The surface we set before you today was built from the opening strand of a small protein, a second strand near its far end, and the loops and helices beside them. It offered a binder a mix of hydrophobic side chains, backbone groups and charges. It belonged to our target, an XRE family transcriptional regulator from Chloroflexota, and the binder covering it was a nanobody of 119 residues.

The target sequence was: MIRLRVKEVAEAHGLNMSQLSRRSDVSFSTVKRLWRNPHRSASTEILEKLAAAIGVSIHDLIEELPDP

The starting nanobody was: QLQLVETGGGLVKPGGSLRLSCVVSGFPLSTYMMAWVRQAPGKELEWVSSIIARFGFLYYEDSVKGRFTISTDNAKNTLYLQMSSLKPEDTAVYYCARERFFTREYTYWGQGTQVTVSS

Predicted structure:
């Protein structure tokens, strides 16, 4: 299944939740949900803002896990 | 059991339209990368379009861009391909498949549905 990796990518680029929220202009509550819950849905618009703030492509913010 | 069932193929004149459907059983399609692939007679498989419905990511092969639209109805666990402005070159068996994230590797396949574009 495909999941978010926002926390991992942001931390690899030296950003915490607050920094990511401010740079991306995505609300802190939204950033917190996506940071803590890698199985949540997110709109393309939100992922584009987060990716631009980190300096990565939106495809870097998602990954596929192996089937169980 | 995992099952992908394509329907909606048929004979259509150039410039015509068709909508293909793929009913998926055994997994929630919205959490995977789903694809349409096609095979014309005597040709290799060709990727057509992919979707990651959870995030709204849509991808199209250049030759179908603007003519084909991929979509899902997640409540019905169904994948669609709306084809318009069809050309004889679009003639092929169209398969619904689960794609490993952006690798063009397909883990599960449907039986395919024939699309024929001819005068």
């Amino acid at each position: 299944m495909i999941r978010l990796r926002v926390k991992e990518v942001a931390e690899a680029h030296g950003l915490n939740m607050s920094q990511l929220s401010r740079r991306s202009d995505v609300s802190f509550s939204t950033v917190k949900r996506l940071w803590r819950n890698p199985h949540r849905s997110a709109s393309t618009e939100i992922l584009e803002k987060l990716a631009a703030a980190i300096g990565v492509s939106i495809h870097d913010l998602i990954e596929e896990l192996p089937d169980p | 059991q995992l099952q992908l069932v394509e329907t909606g193929g048929g004979l259509v004149k150039p410039g015509g339209s068709l909508r293909l459907s793929c009913v998926v059983s055994g997994f929630p399609l919205s959490t995977y990368m789903m694809a349409w692939v096609r095979q014309a007679p005597g040709k290799e498989l060709e990727w057509v379009s992919s979707i990651i419905a959870r995030f709204g990511f849509l991808y199209y092969e250049d030759s179908v861009k603007g003519r084909f639209t991929i979509s899902t109805d997640n409540a019905k666990n169904t994948l669609y391909l709306q084809m318009s402005s069809l050309k004889p070159e679009d003639t092929a068996v169209y398969y619904c498949a689960r794609e490993r994230f952006f690798t063009r590797e397909y883990t599960y396949w449907g039986q395919g549905t024939q699309v024929t574009v001819s005068s």

Residues were numbered sequentially along each chain, without an antibody numbering scheme. All the structures and outcomes came from computation, and none from experiment. Each round put one or two mutations into the best nanobody so far, the working design, and was judged against it.

Round one changed Arg54 to Trp and Tyr59 to Thr, both in CDR2, and left the predicted hold on the target far looser. Arg54 had hydrogen-bonded to the backbone of target Ile2 and rested against target His39 and Ser41, while Tyr59 had both packed against and hydrogen-bonded to target His59. The variant could not be placed reliably, and neither mutation could be blamed alone.

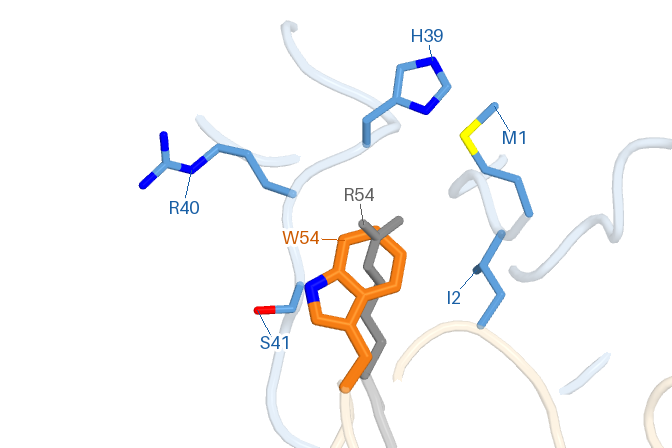
Arg54 to Trp near target Ile2, His39 and Ser41, with the old side chain in gray, the new one in orange and target residues in blue. The close-ups each come from a single predicted structure, whose polar contacts are dashed; the text follows the consensus of the predictions, so the two can differ.

In round two, Phe57 to Leu in CDR2 outperformed the starting design in predicted binding. The phenylalanine had touched target Thr44, Leu47, Ile58, His59 and Ile62, whereas leucine kept only Ile58. The contacts did not explain the gain, although a smaller side chain may have let the loop settle more comfortably against these helices. Leu57 entered the working design.

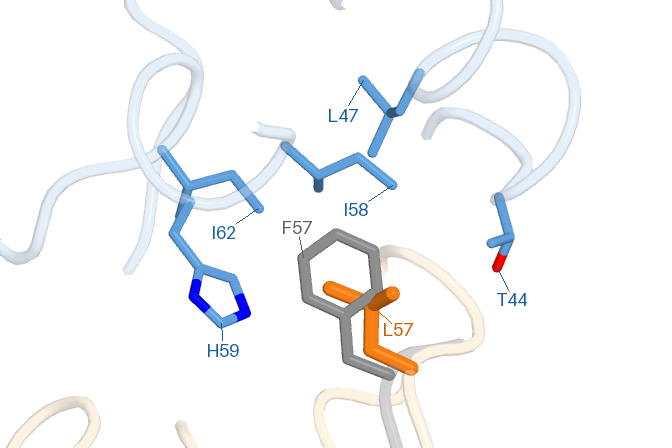
Phe57 to Leu, with target Thr44, Leu47, Ile58, His59 and Ile62.

Round three took Arg98 to Gly and Phe102 to Glu in CDR3, and the modelled complex weakened greatly. Arg98 had formed a salt bridge with target Asp67, and Phe102 had leaned on target His59. No dependable binding arrangement emerged. Removing a positive charge and adding a negative one near an acidic stretch was a plausible cause, but the two effects were not separated.

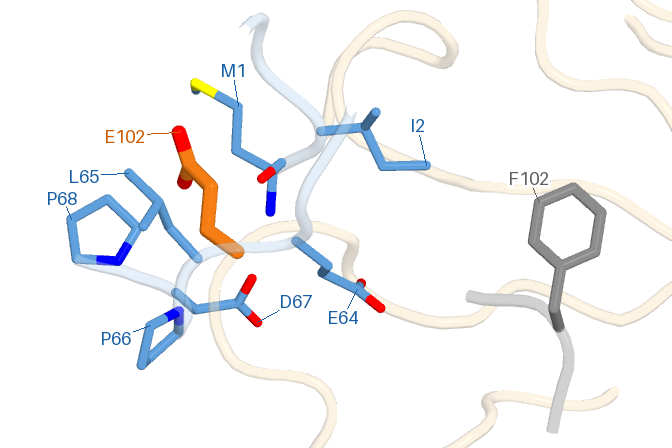
Phe102 to Glu, laid onto the earlier design's pose, with target Met1, Ile2 and Glu64 through Pro68.

In round four, Ile52 to Glu in CDR2 appeared to impair predicted binding severely. The binder's isoleucine had met target Ile2, one hydrocarbon side chain against another. With glutamate, the nanobody found no convincing position, probably because a charge had been brought to a hydrophobic contact, where it would have to shed water for little return.

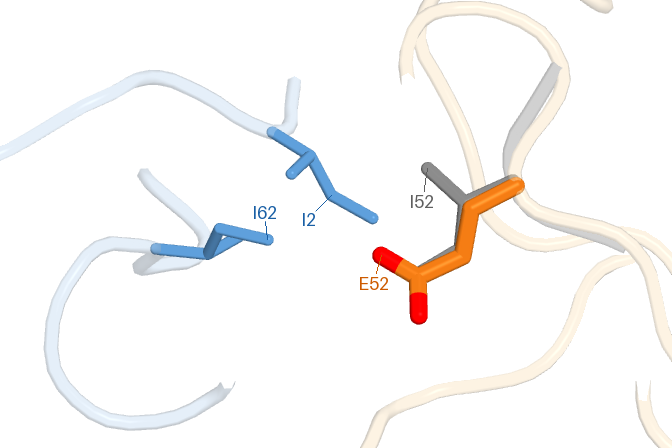
Ile52 to Glu, laid onto the earlier design's pose, with target Ile2 and Ile62.

In the Arg54 to Tyr variant of round five, the computed interaction was greatly weakened. In the working design, Arg54 hydrogen-bonded to the backbones of target Ile2 and His39, lay against target His39 and Ser41, and paired its own backbone with target Ala42. The variant's placement was too uncertain to read. Lost hydrogen bonds may have mattered, or a rigid ring may have fitted this loop poorly, as the earlier tryptophan also suggested.

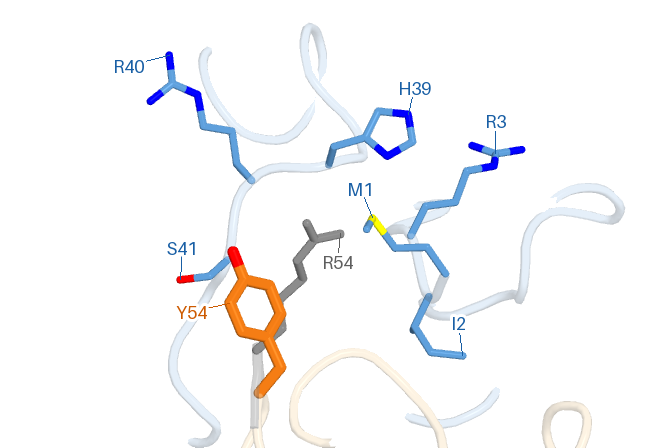
Arg54 to Tyr, with target Ile2, His39, Arg40 and Ser41.

Round six, Phe55 to Leu in CDR2, left the predicted grip looser. The ring had sat among target Ile2, Leu4, Ser41, Ala42, Leu47 and Ile62. Leucine retained Leu4, Leu47 and Ile62, along with a backbone hydrogen bond to target Thr44, but lost the rest. It seemed too small to fill this largely hydrophobic pocket.

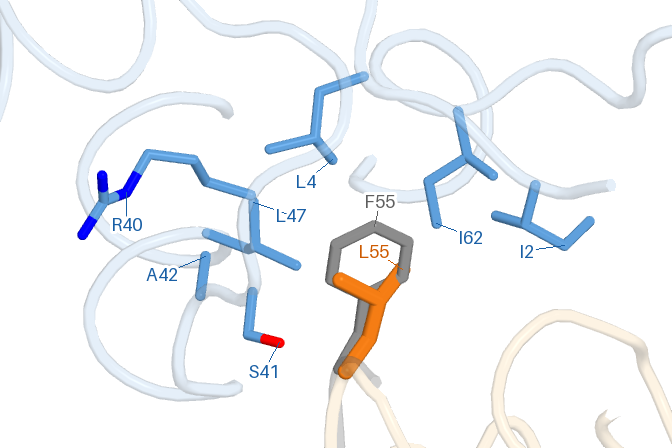
Phe55 to Leu, with target Ile2, Leu4, Ala42, Leu47 and Ile62.

Round seven paired Leu57 to Val with Phe101 to Asp, and the pair fell far short of the working design in predicted binding. Leu57 had touched target Ile58. Phe101, in CDR3, had covered target Ile62 and Glu64, with a backbone hydrogen bond to the latter. No trustworthy complex resulted. Trading a ring for a carboxylate beside a glutamate looked costly, though the shorter valine could also have contributed.

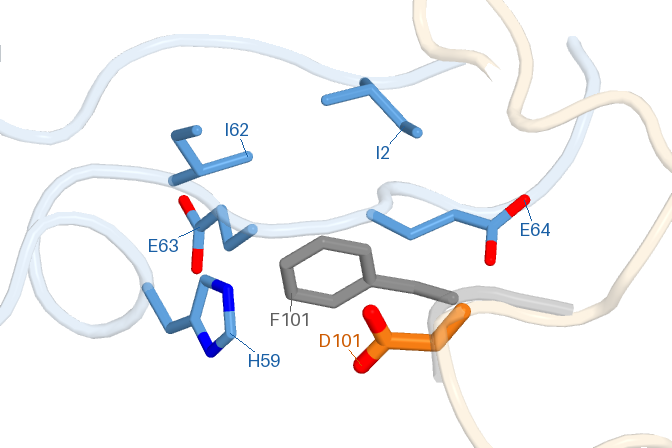
Phe101 to Asp, laid onto the earlier design's pose, with target Ile62, Glu63 and Glu64.

Round eight changed Arg54 to Leu and Phe55 to Tyr, and with these the modelled complex strengthened greatly. Leu54 gave up the arginine's side-chain hydrogen bonds, lay against target Arg40 and Ser41, and kept the backbone pairing with target Ala42. Tyr55 still nestled among target Ile2, Leu4, Leu47 and Ile62, and it added a hydrogen bond to the backbone of Leu4 and a backbone pairing with target Thr44. Its hydroxyl presumably satisfied a polar group in an otherwise oily pocket, but this round alone could not divide the credit. Both mutations were carried forward.

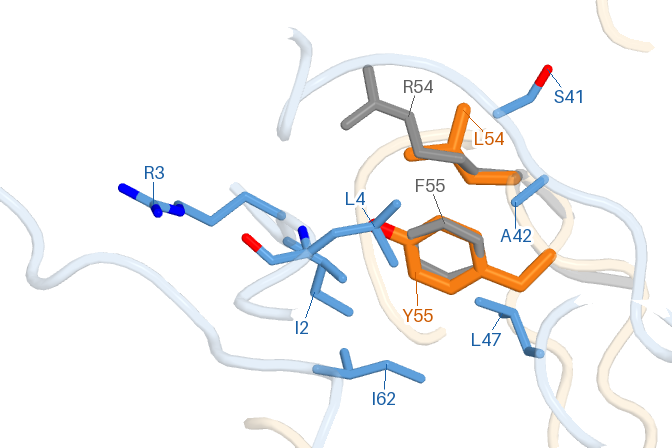
Phe55 to Tyr and Arg54 to Leu, with target Ile2, Leu4, Ser41, Ala42, Leu47 and Ile62.

In round nine, Phe102 to Arg appeared to improve predicted binding. Arginine preserved the packing against target His59 and added a salt bridge to target Asp60, while the binder's Phe101 gained contact with target Ile2. A long side chain with a charged tip seemed able to serve both neighbours on the target's helix. Arg102 joined the working design.

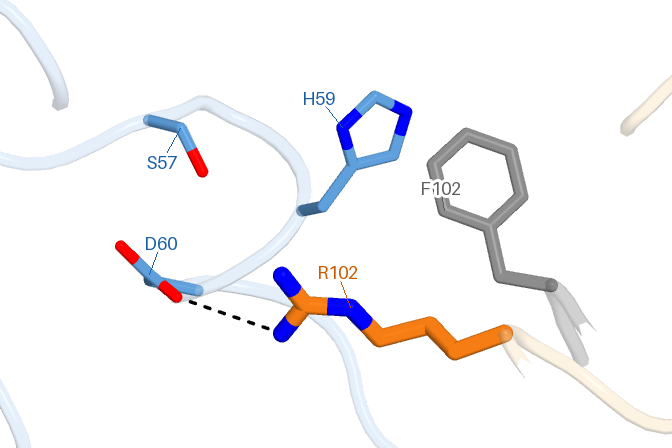
Phe102 to Arg, with target Ser57, His59 and Asp60.

In round ten's variant, Met33 to Phe in CDR1, the computed interaction was much weaker. Methionine had only grazed target Ile2, whereas the ring pressed against target Ile2, Ile62 and Glu64. The binder's Leu54 and Arg102 picked up contacts too. However, Leu54 lost its backbone pairing with target Ala42, Tyr55 its hydrogen bond to target Leu4, and Phe101 its contact with target Ile2. The added bulk had apparently made new contacts by displacing more valuable ones.

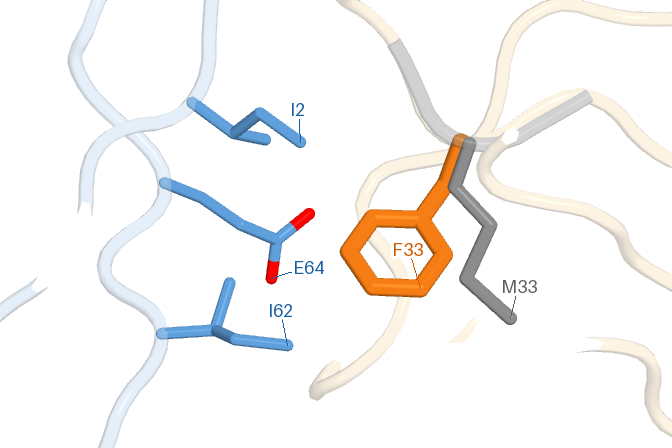
Met33 to Phe, with target Ile2, Ile62 and Glu64.

Round eleven combined Leu54 to Met with Phe101 to Tyr and loosened the predicted hold. Met54 kept the leucine's contacts and also reached target Ile2. Tyr101 exchanged packing against target His59 for hydrogen bonds to that residue's side chain and backbone. These contacts gave no clear reason for the decline, and neither mutation was tested alone.

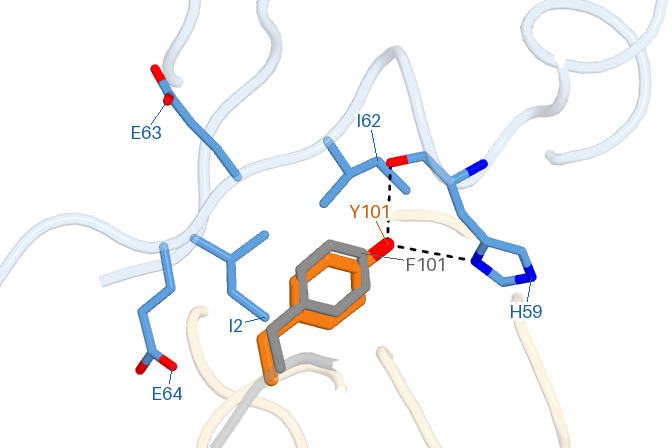
Phe101 to Tyr, with target Ile2, His59, Ile62, Glu63 and Glu64.

In round twelve, Tyr55 to Phe underperformed the working design in predicted binding. Phenylalanine occupied the same pocket and even added contacts with target Ser41 and Ala42, but the hydrogen bond to the backbone of target Leu4 and the backbone pairing with target Thr44 disappeared. Because Leu54 stayed in place, this comparison isolated the hydroxyl and supported its share in the gain of round eight.

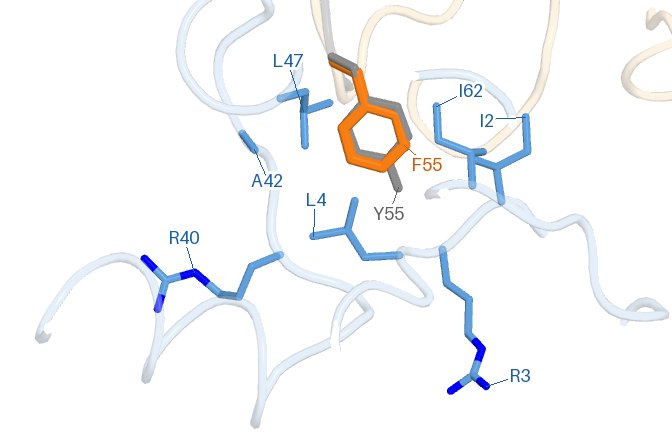
Tyr55 to Phe, with target Ile2, Leu4, Ala42, Leu47 and Ile62.

Round thirteen took Thr31 to Val in CDR1, and the modelled complex stayed about as strong as before. Both residues lay against target Met1 and made a backbone-to-backbone hydrogen bond with target Ile2. Valine offered nearly the same shape without a hydroxyl, so that group seemed dispensable here. The working design kept Thr31.

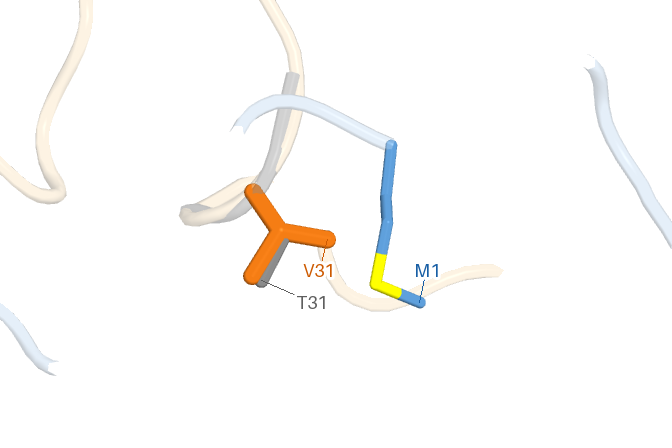
Thr31 to Val, with target Met1.

In round fourteen, Thr31 to Trp appeared to have little effect on predicted binding. Even this much larger residue kept the same contact with target Met1 and the same backbone bond to target Ile2. The position probably worked mainly through its backbone, with room to spare around the side chain. Again Thr31 stayed.

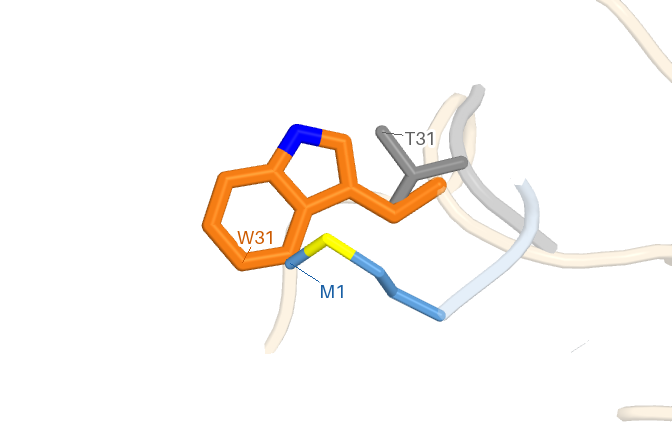
Thr31 to Trp, with target Met1.

In the Tyr32 to Met variant of round fifteen, the computed interaction was roughly preserved. This CDR1 tyrosine had rested on target Met1 and hydrogen-bonded to target Asp67, whereas methionine merely brushed target Ile2. The binder's Ile52 also lost its contact with Ile2, but its Arg98 and Arg100 gained salt bridges to target Glu64, which may have offset the losses. The mutation was not carried forward.

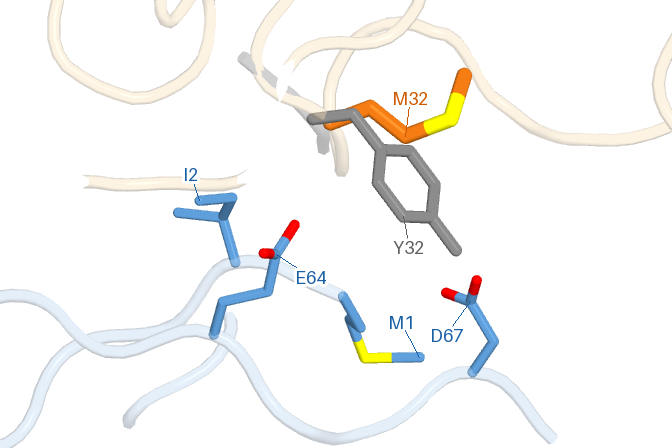
Tyr32 to Met, with target Met1, Ile2, Glu64 and Asp67.

Round sixteen, Arg102 to Ser, left the binder with a looser predicted hold. Serine lost both the packing against target His59 and the salt bridge to target Asp60, and made only glancing contact with target Glu64. As in round nine, reach and positive charge seemed to matter here.

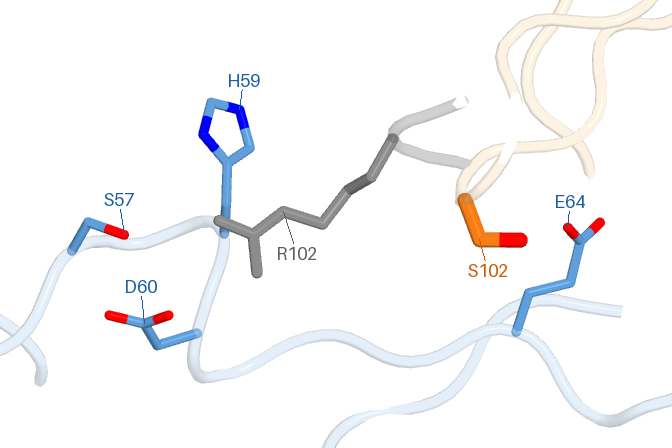
Arg102 to Ser, with target Ser57, His59, Asp60 and Glu64.

Round seventeen paired Ser30 to Asn with Tyr55 to Phe, and the pair trailed the working design in predicted binding. Neither residue at position 30, in CDR1, engaged the target consistently. Phe55 again lacked the hydrogen bond to target Leu4 and the backbone pairing with target Thr44. Since that mutation had been unfavorable on its own, it was the likely cause.

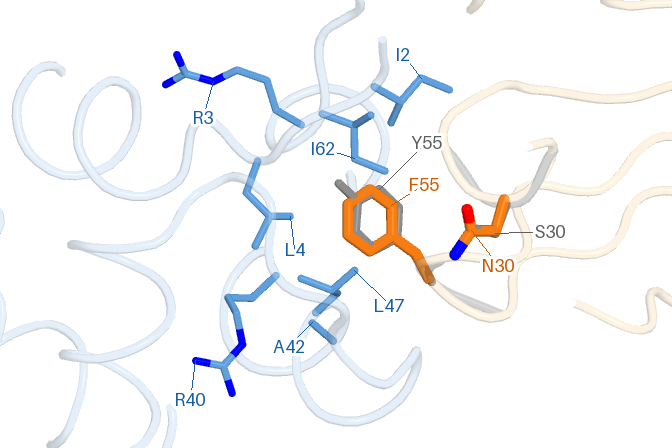
Tyr55 to Phe and Ser30 to Asn, with target Ile2, Leu4, Ala42, Leu47 and Ile62.

The best design overall was therefore the one from round nine, which carried Arg54 to Leu, Phe55 to Tyr, Phe57 to Leu and Phe102 to Arg. Its predicted binding was far better than that of the start, and its interface was modelled with confidence.

Its sequence was: QLQLVETGGGLVKPGGSLRLSCVVSGFPLSTYMMAWVRQAPGKELEWVSSIIALYGLLYYEDSVKGRFTISTDNAKNTLYLQMSSLKPEDTAVYYCARERFRTREYTYWGQGTQVTVSS

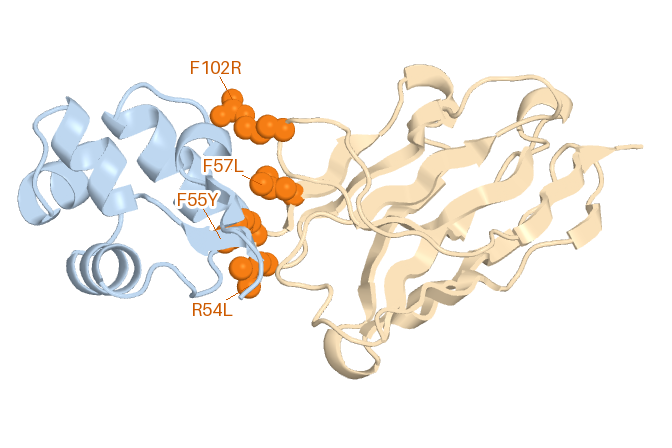
The whole final complex, with the target in pale blue, the binder in pale orange and the side chains that differ from the start as orange spheres.

So what did this target want from a binder? In CDR2, the predictions favored a tyrosine at position 55, with its ring among target Ile2, Leu4, Leu47 and Ile62 and its hydroxyl reaching the backbone of Leu4. Around it they favored moderately sized hydrophobic residues: isoleucine at 52, leucine at 57 and leucine at 54, although Leu54 was never assessed separately.

In CDR3, the favored arrangement laid Phe101 across the target strand bearing Ile62 and Glu64, and set arginines at 98 and 102 opposite target Asp67 and Asp60, with the clearest evidence for Arg102. The binder's Tyr59 stayed against target His59, though its own contribution was not isolated. CDR1 allowed more freedom, since position 31 kept its backbone bond with every side chain tried and position 32 tolerated methionine.

The predictions argued against a negative charge at binder position 52, aromatic rings at 33 or 54, loss of the ring or hydroxyl at 55, and a short side chain at 102. Acidic residues at 101 and 102 also looked unwise, though both were seen only alongside other mutations. Extra contacts were no guarantee of better predicted binding, and the favored design was one that filled the hydrophobic pocket while keeping its hydrogen bonds to the target's backbone.